Nanobody variants against large ribosomal subunit protein bL25

The binder covers a broad face of large ribosomal subunit protein bL25 from the Parcubacteria group. At the center of this face, strands and a connecting loop expose aromatic and other nonpolar side chains. Around them, helices, loops and further strands present many acidic groups. The binder is a nanobody (VHH) of 121 residues. All structures and binding outcomes here are predicted rather than measured.

Target sequence: MLALEVKARDAKESADALRKQGAVPAVFYGPKDKATSIAIDALKLEHLWKEAGETTVITLKGVGEDKDTLIHDAQFHPVTGKLLHVDFYVLEKGKKVKIKIPLEFEGQAPAEKAGHIVVKVLHEVEIEVTPQELPRSLSVDLSSLTNVGDHIIVRDIKLPPSATLITHGSEIIASVKEFKEEVAEVAPAPETVIIGEEKVEGAVVEGKAAEAPGEKKTEKKQESKKEAGSK

Starting binder sequence: QVQLQESGGGLVQPGGSLRLSCAASGFTFDRYSMSWVRQAPGEGREWVSSIGKFSKPAYYADSVKGRFTIARDNVKNTLYLLMDSLKSDDTAVYYCARLDGLSPANRRFYWGQGTQVTVSS

Modelled complex:
């Protein structure tokens, strides 16, 4: 099991001062534990977090009895990515926890073999589960993604027996989009003239026409009004 | 479609108050931690405040503590920033941000469009 040394702190202490000293303000709480403010070495926490993820039990040492916890929430500086604050949930045997579990995408979608793009929209799903049945990840089988427009929704995921979904079951995890030829065409030098490729540039038109201008369009937005007579 | 749309900015005198709103749609709002971040002209972005899921305790930058209050309404899917005792230093574009994921591999932010706050006499 992974462990972290922590120190009690006064919640009135400046959080910025702690962070300048290389510590992260944190709290632990749980069914039998009132919220208790602590401080943790930021580098040790980030290193351990890379190994543990959200689903591995971390033992907090140094404030009262040792406490088995999960990382329950965190705040990060949205610009620098530095950790601002961490919540630890103290586990109690037999009580369920709500926690986000990362998804592992398995297999290769037939749509990708056909040259289409699989867009992965969700990378985690929140469930409520007993600590004894916490999965490290939830598997998402991509083999059902065959055609453009196919998708996998949260309801399709296999869950542990004690788990219930917190994330809405209708949210899309992954979907198939059509591959655009423009991205694939890197180096033909041909201005291949395609018969029938007639773009009405300036549809406005047309350039063309008495203006009974049903507009259509749209073009853009940058200039359109004064160039009506120019061709 | 995930959207975050801020509103409520404007021009205010020093010492005045404003309430910013961030309307959220396209996702399960109450299951995400949310933040306010601001950017003054010509400067980098500065964290202002964060609130955890379910209106858990809020966190504030020292520069705004005691003056600003972050709140959320999980029925209306709206994040708020109540700003009191405004100073010229508070002039900035204010963004709301949604935290996606927590572990280093999954951690990301989704940003709104921003709303301008100007504190000037």
């Amino acid at each position: 099991m992974l462990a972290l040394e922590v120190k009690a702190r006064d919640a009135k202490e400046s959080a910025d001062a702690l962070r300048k000293q290389g510590a992260v303000p944190a709290v632990f709480y749980g069914p039998k534990d009132k919220a208790t403010s602590i401080a943790i070495d930021a580098l040790k926490l980030e290193h351990l977090w890379k190994e543990a993820g959200e689903t591995t039990v971390i033992t907090l040492k140094g404030v009262g009895e040792d406490k088995d916890t999960l990382i329950h929430d965190a705040q990060f500086h949205p610009v620098t990515g530095k950790l601002l604050h961490v919540d630890f949930y103290v586990l109690e045997k037999g009580k369920k926890v709500k926690i986000k579990i990362p998804l592992e995408f398995e297999g290769q979608a037939p749509a990708e073999k056909a040259g289409h793009i699989v867009v992965k929209v969700l990378h985690e799903v929140e469930i409520e589960v007993t600590p004894q049945e916490l999965p490290r990840s939830l598997s998402v089988d991509l083999s059902s993604l065959t055609n453009v427009g196919d998708h996998i929704i949260v309801r399709d995921i296999k869950l542990p027996p004690s788990a219930t979904l917190i994330t809405h079951g209708s949210e899309i995890i992954a979907s198939v989009k059509e591959f655009k030829e423009e991205v694939a065409e890197v180096a033909p030098a041909p201005e291949t003239v395609i018969i029938g490729e007639e773009k009405v540039e300036g549809a406005v038109v047309e350039g063309k026409a008495a203006e009974a201008p049903g507009e259509k369009k749209t073009e853009k937005k940058q200039e359109s009004k004064k160039e009506a007579g120019s061709k | 479609q995930v959207q975050l749309q801020e509103s409520g900015g404007g021009l205010v005198q020093p010492g005045g108050s404003l309430r910013l709103s961030c309307a959220a749609s396209g996702f399960t709002f109450d299951r995400y931690s949310m933040s306010w971040v601001r950017q003054a002209p010509g400067e980098g972005r500065e964290w202002v405040s964060s609130i955890g899921k379910f209106s858990k305790p809020a966190y504030y930058a020292d520069s705004v503590k005691g003056r600003f209050t972050i709140a959320r309404d999980n029925v209306k899917n709206t994040l708020y920033l109540l700003m009191d005792s405004l100073k010229s230093d508070d002039t900035a574009v204010y963004y709301c941000a949604r935290l996606d994921g927590l572990s280093p591999a999954n951690r990301r932010f989704y940003w709104g469009q921003g709303t301008q706050v100007t504190v000037s006499s």

Each design is made from and compared with the parent, the best binder up to that point. Substitutions are always in the binder, mostly in its antigen-binding loops CDR1, CDR2 and CDR3.

The predicted effect of Y59K in CDR2 with R107G in CDR3 is unfavorable, and the starting binder remains the parent. In the parent, Y59 lies against target Q75 and H85 and hydrogen-bonds to the histidine, while binder R107 forms a salt bridge with target E46 and rests on target F76. The design cannot be placed reliably on the target, so its contacts are unknown. Losing either the ring or the charge pair could be responsible.

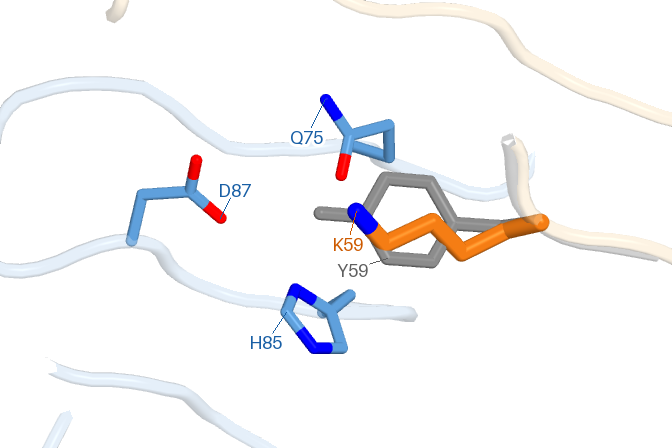
Y59K laid onto the parent's pose near target Q75, H85 and D87, with the old side chain gray, the new one orange and target residues blue. Each close-up shows one of several predicted models, with close polar atoms joined by dashes; only those that persist from model to model count as bonds in the text.

Modeling places R31S in CDR1 with N106R in CDR3 far above the parent. Binder R31 pairs with target E126 but also sits near the positive target K98. Serine hydrogen-bonds to that glutamate and keeps the backbone bond to target K100, without the opposing charge. Binder N106 only grazes target P102, whereas arginine lies against it and forms salt bridges with target E54 and E104. Both reduced repulsion and new charge pairing may contribute, and both substitutions are carried forward.

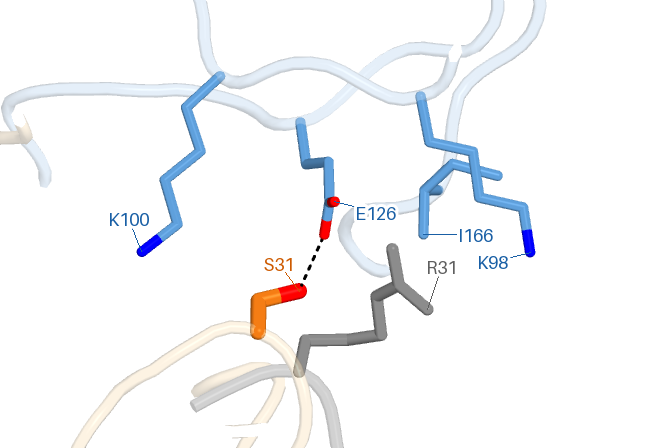
R31S with target K98, K100, E126 and I166.

After S31R in CDR1 and P57V in CDR2, the binder is expected to lose affinity, and neither is kept. The restored arginine hardly reaches target K100 and lacks serine's hydrogen bond to target E126. Valine preserves the backbone bond to target Q75 but gives up proline's contact with target H85. This fits a preference for a small residue at binder position 31, though the valine may share the cost.

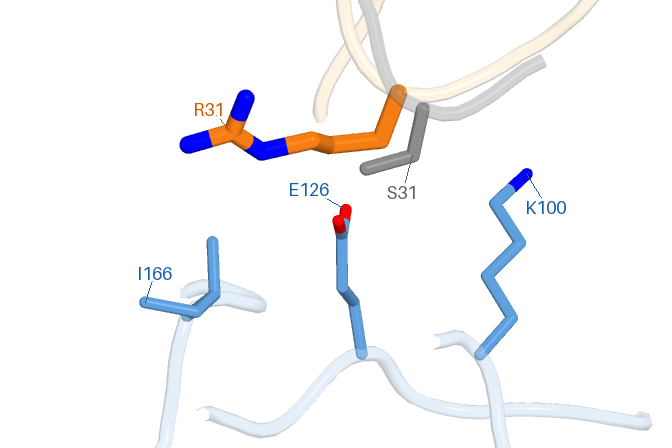
S31R with target K100, E126 and I166.

Under T28Y in CDR1 and the nearby S35I, predicted binding is much worse, so the parent stands. Binder T28 fits against target T167 and H168 and hydrogen-bonds to target H168 and E171. Tyrosine finds no lasting contact, perhaps because its hydroxyl sits too far from the backbone to serve the same partners. At binder position 35, isoleucine touches target P78 just as serine does.

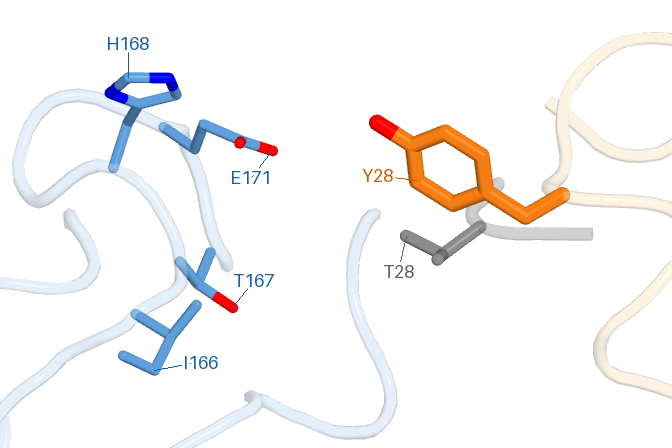
T28Y with target I166, T167, H168 and E171.

F54R in CDR2 and F109I in CDR3 are predicted to make the binder more potent than the parent. Binder F54 rests on target H72. In a shifted pose, the arginine instead lies against target Y29, hydrogen-bonds to it and forms a salt bridge with target D87. Isoleucine keeps the nonpolar contact with target F76 and P78 while losing target H77. The new polar bonds are a plausible source of the gain, but neither substitution is tested alone. Both pass into the new parent.

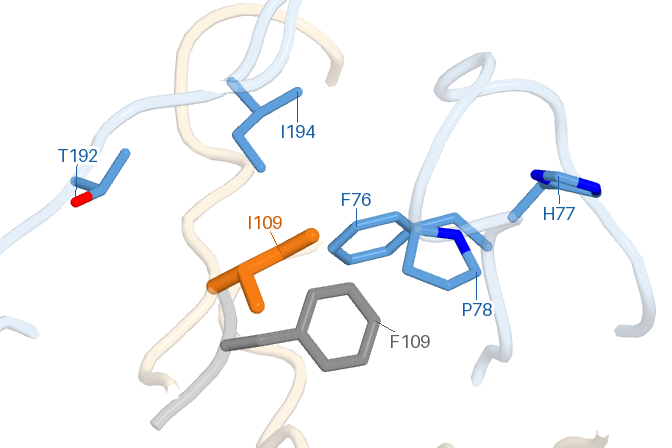
F109I with target F76, H77, P78, T192 and I194.

S55G in CDR2 with P104K in CDR3 strengthens computed binding, and this design becomes the parent. Neither serine nor glycine at binder position 55 holds a stable contact. Lysine retains proline's contact with target E46 and adds a backbone-to-backbone hydrogen bond with target E197. It forms no salt bridge, so any benefit may owe more to a freer backbone than to its charge.

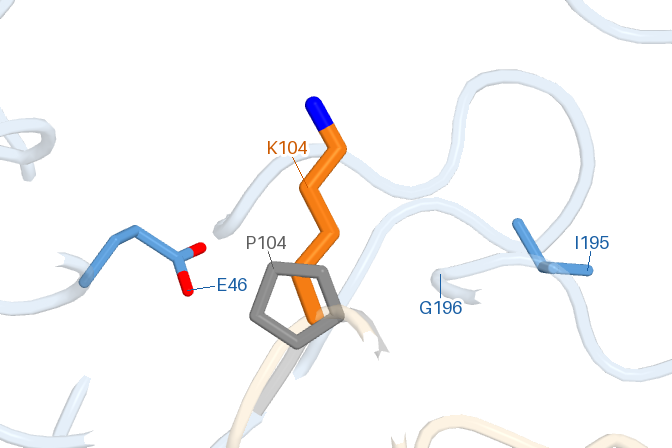
P104K with target E46, I195 and G196.

For F27N in CDR1 with K53Y in CDR2, the modeled effect on binding is unfavorable, and the pair is dropped. Binder position 27 only skims the target with either residue. Tyrosine keeps lysine's contacts with target H72 and D73 but cannot replace its salt bridge to target E126. The pose also moves, taking binder T28 off target T167 and H168. Either loss could explain the result.

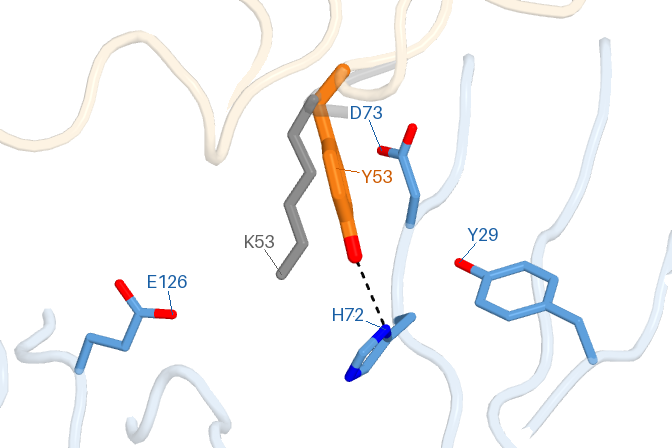
K53Y with target Y29, H72, D73 and E126.

Prediction ranks L99T with S103P, both in CDR3, below the parent, which is retained. Leucine's contact with target F76 gives way to a threonine contact with target P78. Binder S103 lies against target W49 and hydrogen-bonds to target E54 through both backbone and side chain. Proline, which has neither an amide hydrogen nor a hydroxyl, touches only target G53 in the altered pose. The missing hydrogen bonds probably account for part of the decline.

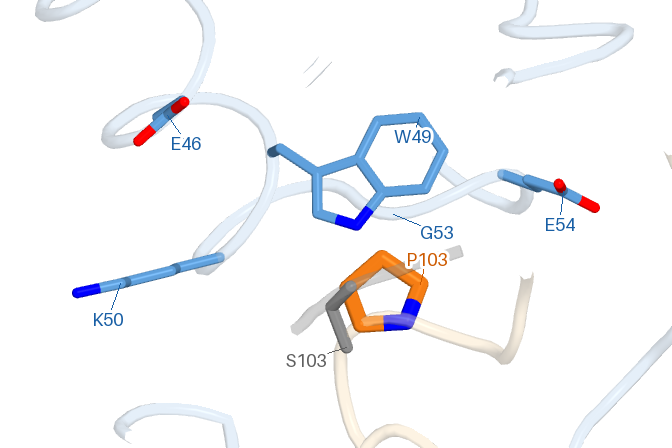
S103P with target E46, W49, K50, G53 and E54.

After T28Y in CDR1 and G52Y in CDR2, the binder shows a large predicted loss of affinity, and the parent is unchanged. No dependable pose emerges, so only the parent's contacts offer clues. Threonine's bonds to target H168 and E171 are again at stake. Binder G52 sits just within reach of target D73 and Q75, where there may be no room for a ring.

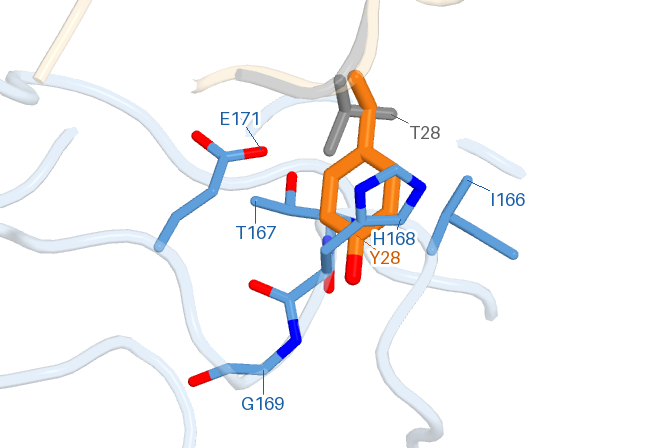
T28Y laid onto the parent's pose near target T167, H168 and E171.

With Y59E in CDR2 and S103R in CDR3, modeled binding is far worse, and neither is adopted. In this parent, Y59 contacts target A15, P25 and H85. Glutamate trades these for a salt bridge with target R19. The arginine leaves serine's partners, target W49 and E54, for target P102, and as the pose shifts, binder R106 loses its salt bridge to target E54. The new charge pair apparently cannot make up for these losses.

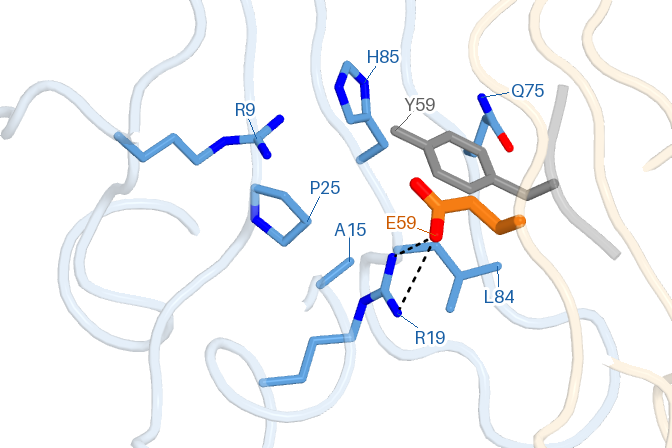
Y59E with target A15, R19, P25 and H85.

Y59L in CDR2 and K104N in CDR3 are expected to leave the binder less potent, so the parent stays. Leucine finds contacts with target Q75, L84 and H85 in a changed pose, but cannot make tyrosine's hydrogen bond. Asparagine loses the lysine's contacts with target E46 and E197 and finds no stable replacement. Nonpolar bulk may not be enough at binder position 59, although the loss in CDR3 could also explain the outcome.

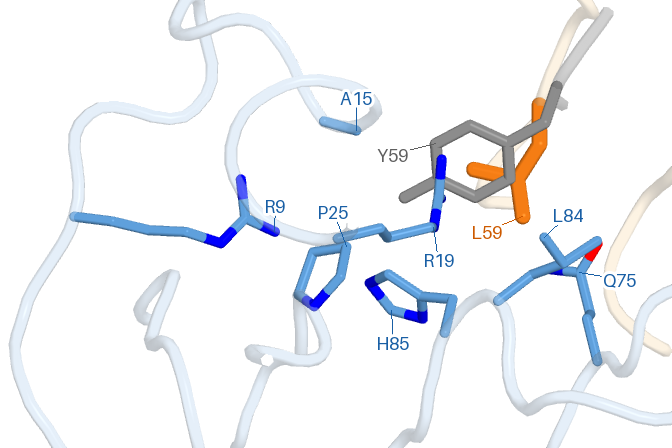
Y59L with target A15, P25, Q75, L84 and H85.

P57A in CDR2 with R108Q in CDR3 greatly weakens predicted binding and is set aside. Binder P57 rests on target H85 and makes a backbone bond to target Q75, and alanine sustains neither. Binder R108 lies along target H123 and I194, whereas glutamine only brushes target F76 and H123 as the binder shifts. Proline's rigidity and arginine's reach may each help hold the parent's pose.

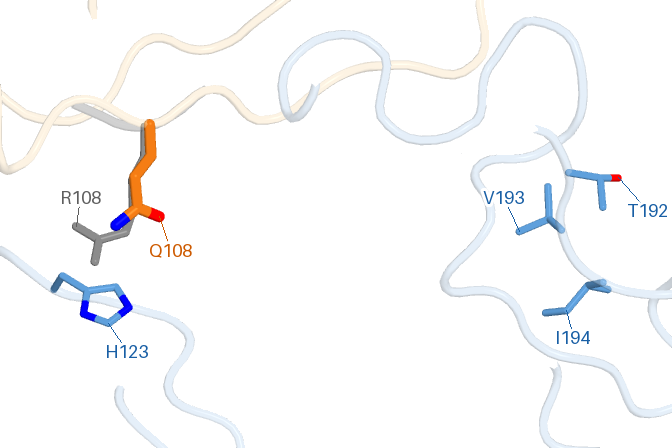
R108Q with target H123, T192, V193 and I194.

The computed effect of G101Y with S103K, both in CDR3, is strongly unfavorable, and the parent is kept. Glycine's backbone bond to target E124 is replaced by tyrosine contacts with target W49 and F76. Lysine reaches target E104 for a salt bridge but gives up serine's bonds to target E54. The binder moves and its T28 leaves target T167 and H168, suggesting that the larger side chains gain local contacts at the expense of the overall fit.

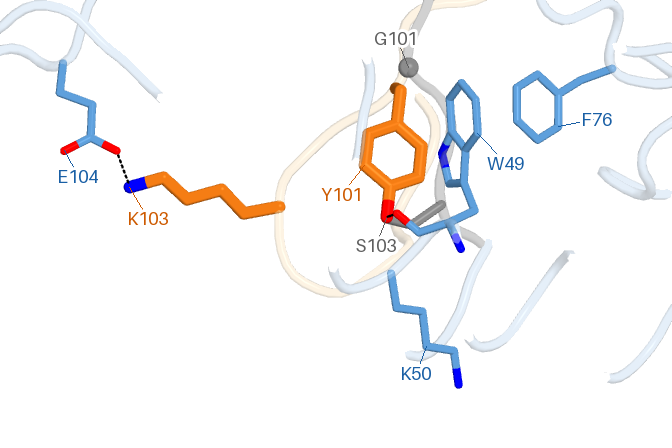
G101Y and S103K near target W49, K50, F76 and E104, with the parent laid onto the new pose.

Modeling puts F27Y in CDR1 with L99Y in CDR3 below the parent, so neither carries forward. Binder position 27 stays at the fringe, near target E171, and binder Y99 contacts target F76 as the leucine does. These local contacts do not explain the decline. It may follow from the changed pose, which again pulls binder T28 from target T167 and H168.

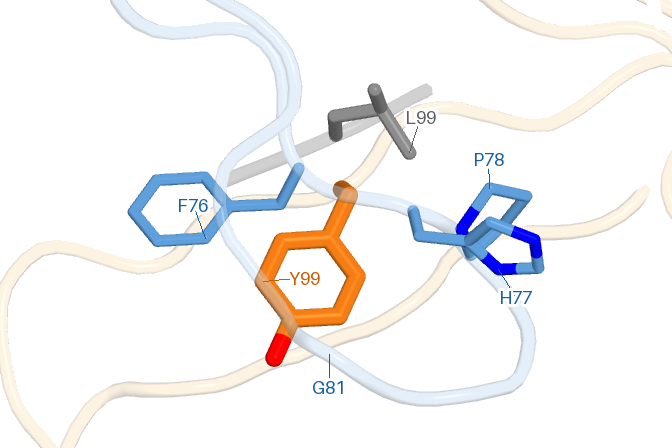
L99Y near target F76, H77, P78 and G81, with the parent laid onto the new pose.

After Y59T in CDR2 and L99W in CDR3, expected affinity falls steeply, and the parent holds. Threonine still touches target H85 but lacks tyrosine's hydrogen bond and its reach to target A15 and P25. Tryptophan keeps target F76 and adds target A74, yet the pose shifts and binder R106 no longer pairs with target E54. The design may have too little bulk at one position and too much at the other.

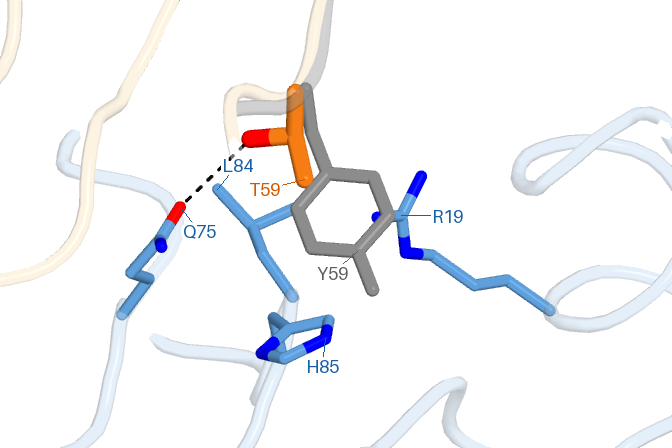
Y59T near target R19, Q75, L84 and H85, with the parent laid onto the new pose.

R54M in CDR2 with R108S in CDR3 sharply weakens modeled binding and is not retained. Methionine is long but uncharged, and it keeps none of arginine's contacts with target Y29 and D87. Serine still touches target I194 but no longer reaches target H123. The pose changes, and binder G101 loses its bond to target E124. Removing positive charge against so acidic a surface plausibly adds to the cost.

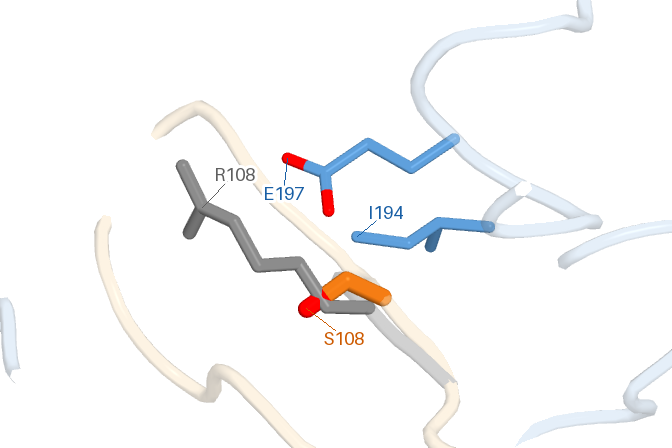
R108S near target I194 and E197, with the parent laid onto the new pose.

The best design overall carries R31S, F54R, S55G, P104K, N106R and F109I. It ranks far above the starting binder in predicted binding, and its interface is modeled with confidence.

Final binder sequence: QVQLQESGGGLVQPGGSLRLSCAASGFTFDSYSMSWVRQAPGEGREWVSSIGKRGKPAYYADSVKGRFTIARDNVKNTLYLLMDSLKSDDTAVYYCARLDGLSKARRRIYWGQGTQVTVSS

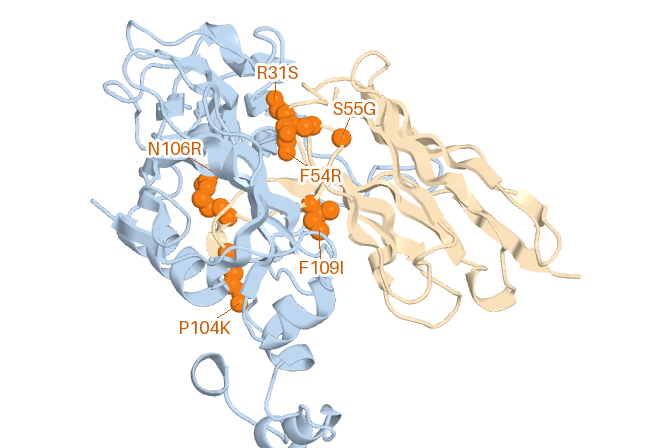
The whole final complex, with the target pale blue, the binder pale orange and side chains that differ from the start as orange spheres.

The predictions favor a binder that covers the target's nonpolar center without crowding it. Binder L99 and I109 meet target F76, while framework V37 and W47 join I109 on target P78. Nearby, binder P57 and Y59 rest on target H85. Tyrosine offers both a broad ring and a hydrogen bond there, and every design that replaces it ranks lower.

Around this center, the predictions favor long, positive side chains where they meet an acid: binder K53 with target E126, binder R54 with target D87, binder R106 with target E54, and binder R107 with target E46. Binder R108 adds reach across target H123 and I194. Small residues suit the close hydrogen-bonding sites: binder T28 at target H168 and E171, binder S31 at target E126, binder G101 at target E124, and binder S103 at target E54.

The predictions disfavor aromatic bulk at binder positions 28, 52, 99 and 101, positive side chains at 31 and 103, proline at 103, and removal of the well-placed lysine and arginines. Because the substitutions all come in pairs, these preferences are inferences, best supported where several designs agree, as at binder positions 59, 99 and 103.